Interviewer: How does a nanobody grip a patch where small alanines and exposed backbone lie among long, positively charged side chains? That is the problem this site poses on a bacterial TlpA family protein disulfide reductase.

The target sequence: MSLRSWTAALIVGFALSSPALAADKASDFTLRDLAGQEVRLAEQAGKVVVLSFWATWCGPCKEEMPHLSKMYNEKKAAGLVVLSISTDDARSASKVKPFIEKMGYTFPVLLDRESTVIGAYNPSKTLPFTVIVDRQGNIAHVASGYNPGDEVAIAQKVDALLAL

The starting nanobody: QVQLVESGGGLVQAGGSLRLSCAASGSVSSILQVGWYRQAPGKERELVAAIDIKDGSTYYADSVKGRFTISRDNAKNTVYLQMNSLKPEDTAVYYCAAPLRGRYDRYWGQGTQVTVSS

A model of the two together, with the target as the first chain:
Amino acid sequence: MSLRSWTAALIVGFALSSPALAADKASDFTLRDLAGQEVRLAEQAGKVVVLSFWATWCGPCKEEMPHLSKMYNEKKAAGLVVLSISTDDARSASKVKPFIEKMGYTFPVLLDRESTVIGAYNPSKTLPFTVIVDRQGNIAHVASGYNPGDEVAIAQKVDALLAL
Amino acid sequence: QVQLVESGGGLVQAGGSLRLSCAASGSVSSILQVGWYRQAPGKERELVAAIDIKDGSTYYADSVKGRFTISRDNAKNTVYLQMNSLKPEDTAVYYCAAPLRGRYDRYWGQGTQVTVSS
């Protein structure tokens, strides 16, 4: 007469804790655009935001900008905004508007004349510097510098975030 | 509060057409844009087409350019997706979604099934 010994099945509960990485909230700011209108990052809630820090004297920045302009124009209806943030100081800030007009760029252009906003995102203030903020206001990507072709990775990240 | 209701899905043979509707109700004046998304079994959701409500500018994924057309009727608070030259690869649940001014959340519809048979 065999005793059925059913040992209680050990429920190997491995915790399905994906540790939620702490979301890296983008630091809020308000800057003025070229027309003097205030633009606040928090008011872009629900959009994918590209923060593009540049200056009129930065050659690699100006090589990147046509690609950002193309991406903005193609994807703004999907919820992309590009905030183009000039770090030109008071002596060169007057060069920003003529440059934007000559190039025909249509994304918002903001003036960070004291470099306070770039300093919050990149303490070294090196240019170009690009931050992608997701629809929830969290930093999803950071890129320092620019080499031709780097815009492909930026566009791929933007596309993934727009799908969310 | 906004509600979005999709309609117009169904079964269609390859090469056929369907028109999806996304009807909005509630606080519709705060809607900034409407996007059509799709999700096929076992695949990630993708943005297919979108329209800016104020200026009418549009976006299309490469996979649907030339075949799909998004449009709006602001008097009816409705966005349409005209889907022509349908392929079996277009088979998915289609959702509309809208971000609202100043809000992190998007409002989503319940989805409508599109099935394209070969």
């Amino acid at each position: 007469m065999s005793l059925r010994s059913w040992t209680a099945a050990l429920i190997v509960g491995f915790a399905l804790s994906s540790p939620a990485l702490a979301a890296d909230k983008a630091s809020d700011f308000t800057l003025r655009d070229l027309a003097g209108q205030e633009v606040r990052l928090a008011e872009q809630a629900g959009k994918v935001v590209v923060l593009s820090f540049w200056a009129t004297w930065c050659g690699p920045c100006k090589e990147e900008m046509p690609h950002l302009s193309k991406m903005y124009n193609e994807k703004k209806a999907a919820g992309l905004v590009v905030l183009s943030i000039s770090t030109d100081d008071a002596r060169s800030a007057s060069k920003v508007k003529p440059f934007i007009e000559k190039m025909g760029y249509t994304f918002p252009v903001l003036l960070d004349r004291e470099s306070t906003v770039i300093g919050a995102y990149n303490p070294s203030k090196t240019l170009p510097f690009t931050v992608i903020v997701d629809r929830q206001g969290n930093i999803a990507h950071v890129a320092s510098g620019y080499n031709p072709g780097d815009e492909v990775a930026i566009a791929q990240k933007v596309d993934a975030l727009l799908a969310l | 509060q906004v509600q979005l209701v999709e309609s117009g899905g169904g079964l269609v043979q390859a090469g056929g057409s369907l028109r999806l509707s996304c009807a909005a109700s509630g606080s519709v004046s705060s809607i900034l844009q409407v996007g059509w998304y799709r999700q096929a079994p076992g695949k990630e959701r993708e943005l297919v087409a979108a329209i800016d409500i104020k200026d009418g500018s549009t976006y299309y994924a490469d996979s649907v350019k030339g075949r799909f057309t998004i449009s709006r009727d602001n008097a009816k608070n409705t966005v349409y997706l005209q889907m022509n030259s349908l392929k079996p690869e277009d088979t998915a649940v289609y959702y509309c979604a809208a971000p609202l001014r100043g809000r992190y959340d998007r409002y989503w519809g319940q989805g409508t099934q599109v099935t394209v048979s070969s």

Designer: Every structure and binding outcome here is a prediction, not a measurement. Residues are numbered sequentially along each chain, with no antibody scheme. The binder's Q33, L47, A50, D55 and Y59 meet the target's helical stretch from K75 to A78. Its Y37 and R106 reach the target's R135 and C-terminus, while its Y104 lies against the target's loops. Each variant is compared with the parent sequence, the best design so far.

Interviewer: Take Y59→N with Y104→L. The binder's Y59, in CDR2, rests on the target's K75 and A78, and Y104, in CDR3, on its A45 and Q136. Could these swaps weaken the interaction?

Designer: Yes, they likely weaken it greatly, and no reliable pose emerges. Losing two broad aromatic rings plausibly leaves shallow surfaces uncovered, though either swap could be responsible.

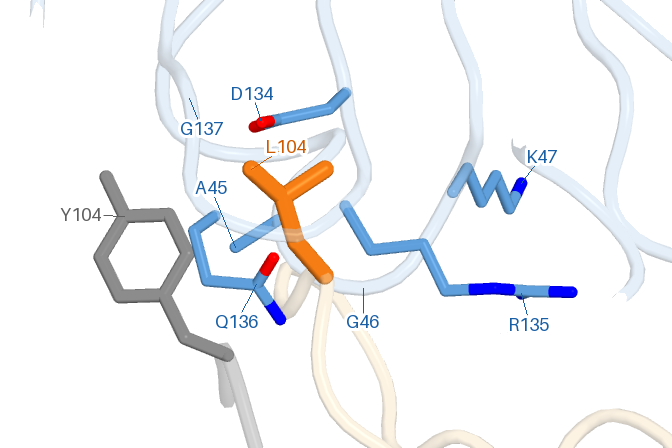
Y104→L laid onto the parent's pose near target A45, R135 and Q136, with the old side chain gray, the new one orange and target residues blue. Here and below, any dashes link polar atoms that lie close in one sampled model; a bond that most other predictions lack is treated as absent in the text.

Interviewer: The binder's I51, in CDR2, only grazes the target's A77. What is the expected outcome of I51→F?

Designer: Probably unchanged binding, so the parent stays. F51 also just grazes A77, although the neighboring binder residue D52 now settles against it. The larger ring apparently finds little extra target surface.

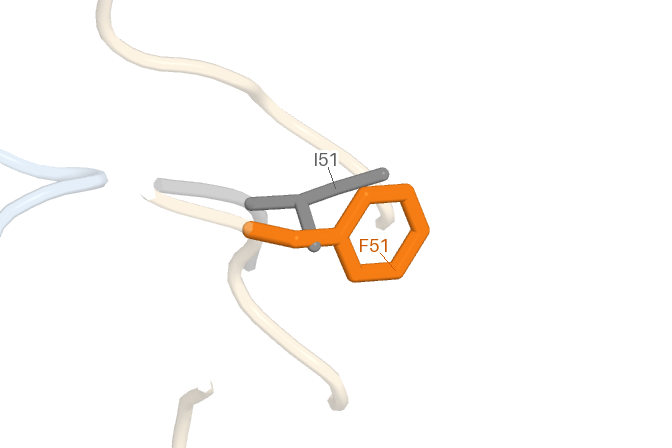
I51→F, with no target residue close enough to be drawn.

Interviewer: D55 in CDR2 forms a salt bridge with the target's K76. Is binding diminished in the D55→N variant?

Designer: Yes, the prediction is sharply diminished binding, with no dependable pose. Asparagine keeps roughly the shape of aspartate but lacks its charge, which suggests that attraction to K76 matters in this parent.

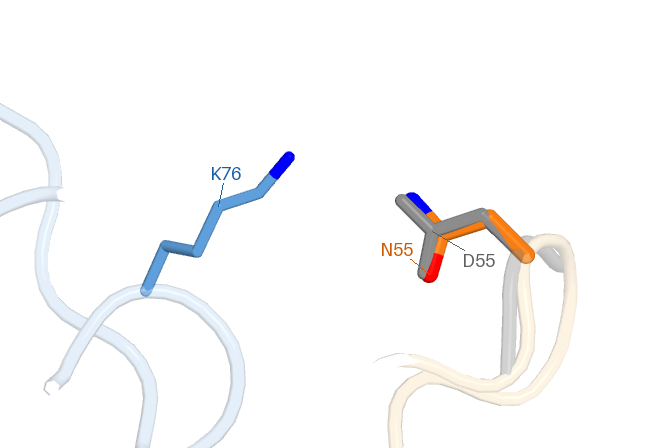
D55→N laid onto the parent's pose beside target K76.

Interviewer: The binder's A50, in CDR2, sits on the target's A78. R106, in CDR3, lies against the target's R135 despite their like charges and hydrogen-bonds to the L164 backbone. What do A50→S and R106→L do to affinity?

Designer: They reduce predicted affinity severely, and the binder has no convincing placement. Serine may be too polar for a snug methyl contact, or leucine may suit the charged surroundings poorly. The pair does not separate those possibilities.

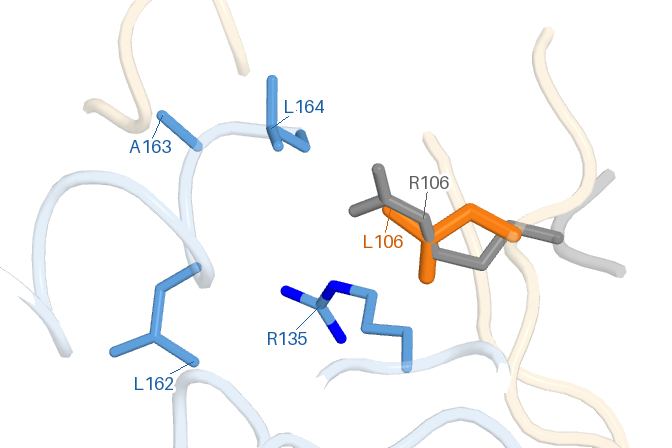
R106→L laid onto the parent's pose near target R135, L162, A163 and L164.

Interviewer: Could Y59→R with G102→R weaken the interaction? Y59 covers the target's K75 and A78, while G102 in CDR3 brushes its A45.

Designer: Yes, it is likely far weaker, and the pose is uncertain. Two more positive charges may be unwelcome at a site rich in lysine and arginine. The lost ring or the lost flexibility of glycine could also contribute.

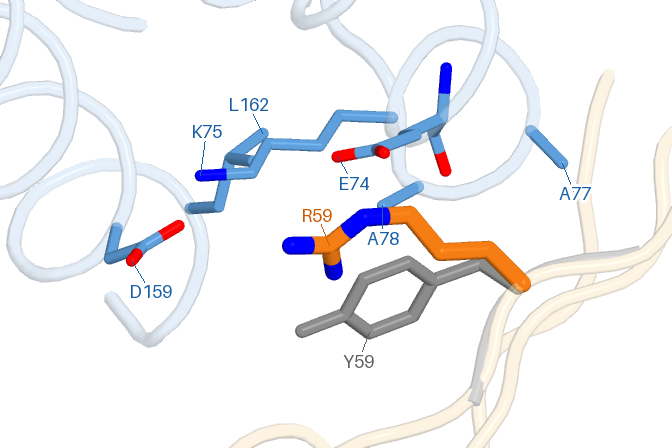
Y59→R laid onto the parent's pose near target E74, K75, A77 and A78.

Interviewer: What is expected from Y59→Q with R106→L, which replaces the ring on the target's K75 and A78 and the arginine beside its R135 and L164?

Designer: Probably much diminished binding, again without a trustworthy pose. All three variants lacking Y59 fare badly, consistent with a need for its ring. Each carries a second swap, however, so that remains an inference.

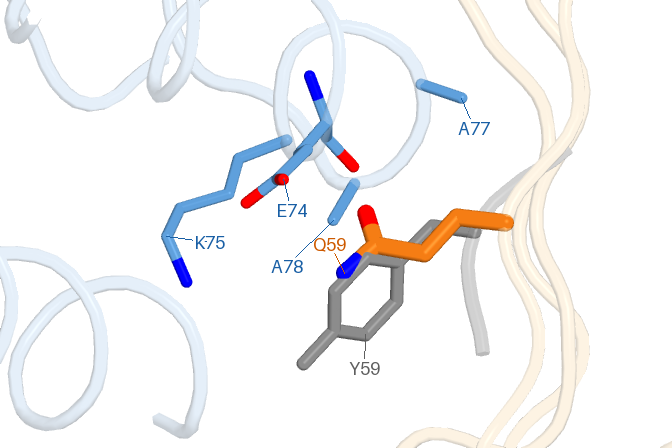
Y59→Q near target E74, K75, A77 and A78.

Interviewer: T58 in CDR2 makes only glancing contact with the target's A77. Is binding diminished by T58→E?

Designer: No, it is predicted to be about the same, and the swap is not kept. E58 stays at the margin of A77, seemingly without a partner for its charge. Elsewhere, a backbone hydrogen bond appears between the binder's R103 and the target's G46, with no evident benefit.

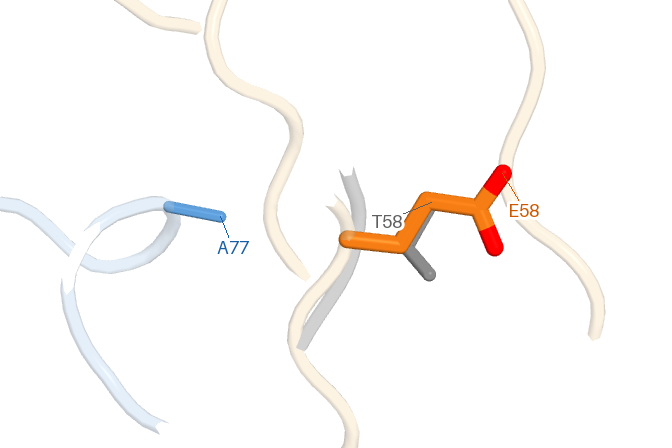
T58→E beside target A77.

Interviewer: What do A50→Y and Y104→R do to affinity? The binder's alanine meets the target's A78, and its tyrosine meets A45 and Q136.

Designer: They reduce it heavily in the prediction, leaving no credible pose. Tyrosine may be too bulky for position 50, and arginine at 104 would bring positive charge toward the target's R135. Either could be enough.

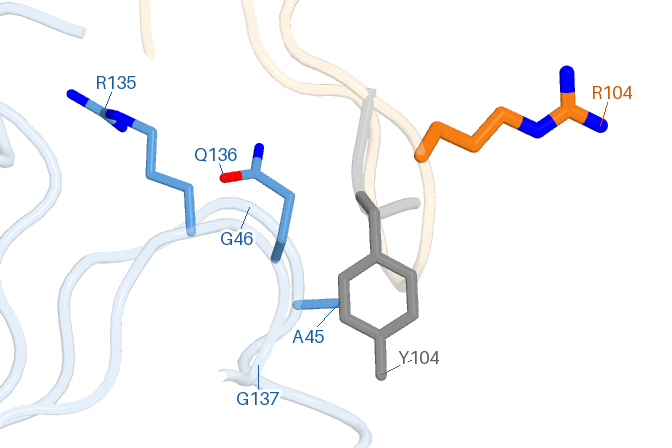
Y104→R laid onto the parent's pose near target A45, R135 and Q136.

Interviewer: K54 in CDR2 has no lasting target contact, and R103 in CDR3 skims the target's A45 and G46. Could K54→D with R103→E weaken the interaction?

Designer: Unlikely; they should strengthen it, and this variant becomes the parent sequence. D54 still has no stable partner, E103 still skims the same residues, and the binder's A50 loses its contact with the target's A78. Direct contacts therefore do not explain the gain. Turning two positive charges negative may improve longer-range attraction to this basic patch, but neither swap can take the credit alone.

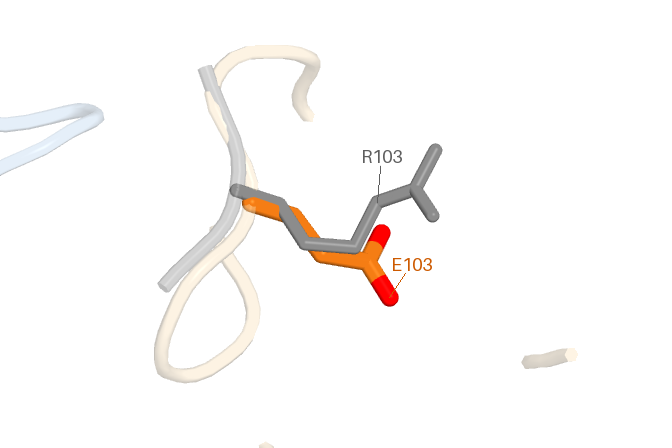
R103→E, with no target residue close enough to be drawn.

Interviewer: In CDR1, Q33 now hydrogen-bonds to the backbone of the target's A77 and A78, while V34 has no consistent contact. What is the expected outcome of Q33→N with V34→T?

Designer: Probably unchanged binding, so neither is carried forward. N33 keeps only the A77 bond, T34 stays off the target, and the binder's A50 regains A78. The shorter amide seems adequate for reaching this backbone.

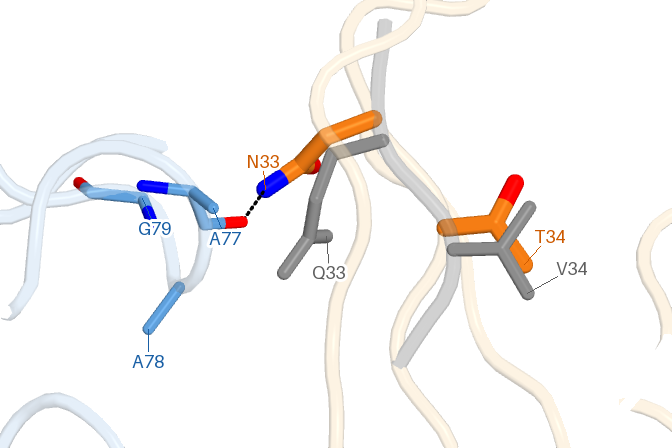
Q33→N and V34→T near target A77, A78 and G79.

Interviewer: Is binding diminished by D55→E with Y104→Q? These binder positions hold the salt bridge to the target's K76 and the ring on its A45 and Q136.

Designer: Yes, greatly diminished, according to the prediction. E55 hardly reaches K76, and Q104 keeps A45 but lets go of Q136. The binder's Q33 also loses its bond to A77, although A50 regains A78. Keeping the negative charge evidently does not guarantee the salt bridge, but the lost ring could account for much of the decline.

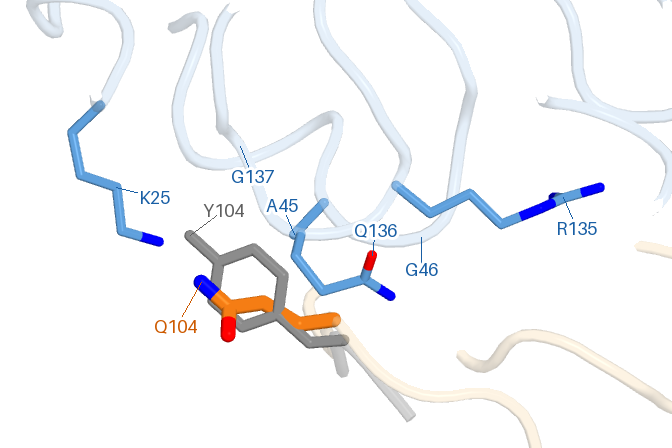
Y104→Q near target A45, G46, R135 and Q136.

Interviewer: And what does Y104→D alone do to affinity, taking that same ring off the target's A45 and Q136?

Designer: It reduces predicted affinity steeply. D104 lies against Q136 and makes a backbone hydrogen bond with it, but leaves A45 uncovered. Again the binder's Q33 loses its bond to A77 while A50 regains A78. This single swap shows that the tyrosine matters, probably because its ring spans both target loops. Negative charge is no substitute here.

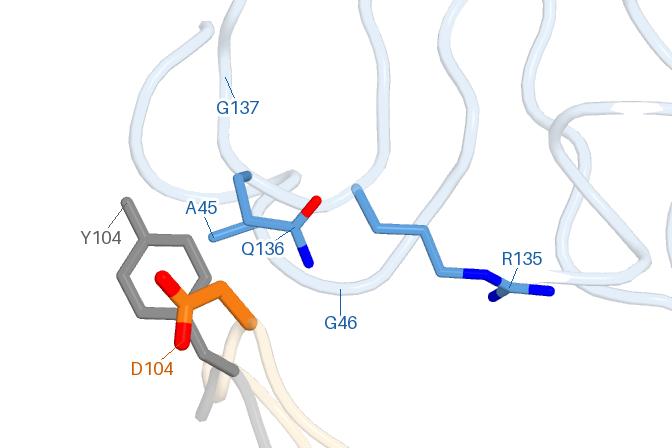
Y104→D near target A45, G46, R135 and Q136.

Interviewer: Could R106→S weaken the interaction? The binder's arginine presses against the target's R135 and bonds to its L164 backbone.

Designer: Unlikely; it should strengthen it, and the variant becomes the parent sequence. S106 has no persistent target contact. The pose shifts, the binder's framework R45 hydrogen-bonds to the target's A163 backbone, and the binder's A50 returns to A78. Relieving repulsion between the arginines plausibly outweighs the lost bond. Leucine removes that charge too, so the earlier R106→L variants may suffer from their accompanying swaps or from leucine's greasy bulk.

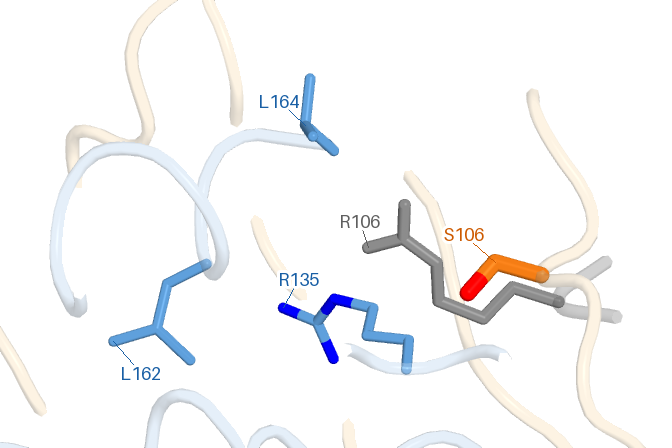
R106→S near target R135, L162 and L164.

Interviewer: With the binder's A50 resting on the target's A78, what is expected from A50→V?

Designer: Probably far poorer binding, with no reliable pose. Valine is also nonpolar but adds two carbons, so crowding is the likely cause. That fits the result with tyrosine, while the serine variant would need another explanation, such as polarity or its accompanying swap.

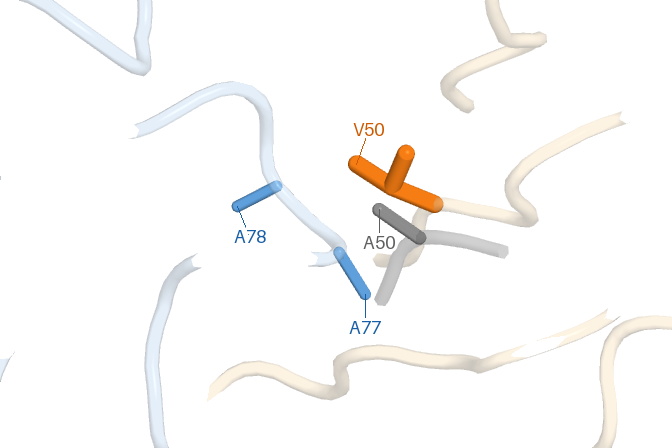
A50→V near target A77 and A78.

Interviewer: Is binding diminished by T58→R, where the binder's threonine just brushes the target's A77?

Designer: No, it is computed to stay about level, and the parent is retained. The pose shifts, but R58 still only brushes A77. Tolerance of either charge suggests that this side chain points mostly into solvent.

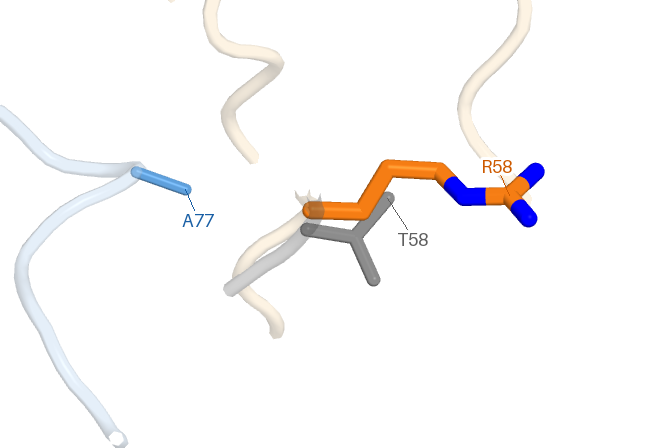
T58→R beside target A77.

Interviewer: The binder's Q33 now lies against the target's A78 and bonds to its backbone, and P99 in CDR3 rests on the target's G46. What do Q33→N and P99→L do to affinity?

Designer: They raise predicted affinity, and both are kept. The pose shifts, N33 bonds to the A77 backbone, and L99 rests on G46. Leucine may cover that glycine better or let the loop relax. Q33→N appears earlier in a neutral variant, but with a different partner and parent, so the gain belongs to the pair.

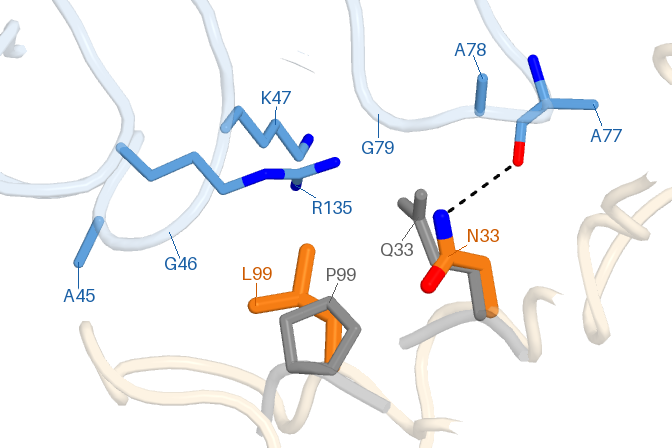
Q33→N and P99→L near target G46, K47, A77 and A78.

Interviewer: Which design comes out best overall?

Designer: That last variant, carrying Q33→N, K54→D, P99→L, R103→E and R106→S. It is predicted to bind far better than the start, with a confidently modelled interface.

Its sequence: QVQLVESGGGLVQAGGSLRLSCAASGSVSSILNVGWYRQAPGKERELVAAIDIDDGSTYYADSVKGRFTISRDNAKNTVYLQMNSLKPEDTAVYYCAALLRGEYDSYWGQGTQVTVSS

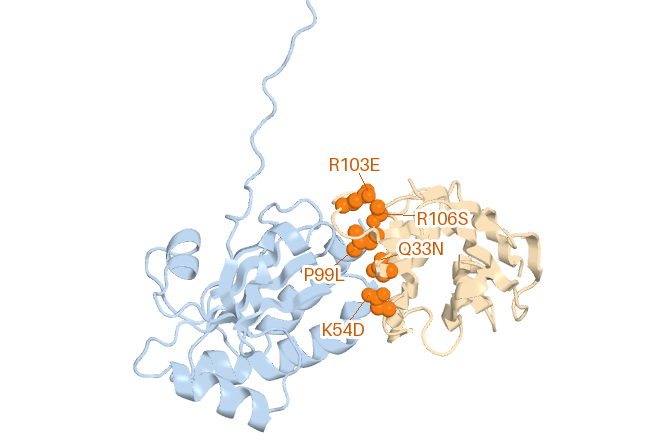
The whole final complex, with the target pale blue, the binder pale orange and side chains that differ from the start as orange spheres.

Interviewer: So what does this target want from a binder?

Designer: The predictions favor aromatic cover for its shallow surfaces: the binder's Y104 over the target's A45 and Q136 and, less certainly, Y59 over K75 and A78. They favor a small alanine at binder position 50, joining L47 against the target's A78, and accommodate leucine at 99 against G46.

Polar groups supply the anchors. The binder's N33 bonds to the target's A77 backbone, with D52 resting on that same residue. Its Y37 bonds to R135 and the L162 backbone, R45 to the A163 backbone, and D105 to Q136, though these three are never varied. Aspartate at 55 is worth keeping, even though its salt bridge to K76 is not among the final contacts.

The predictions also favor less positive charge facing the site, with acidic residues at 54 and 103 together and a small, neutral serine at 106. Positions 51 and 58 appear forgiving. What they disfavor is bulk at 50, loss of the ring at 104, a neutral amide at 55, and an arginine crowded against the target's R135.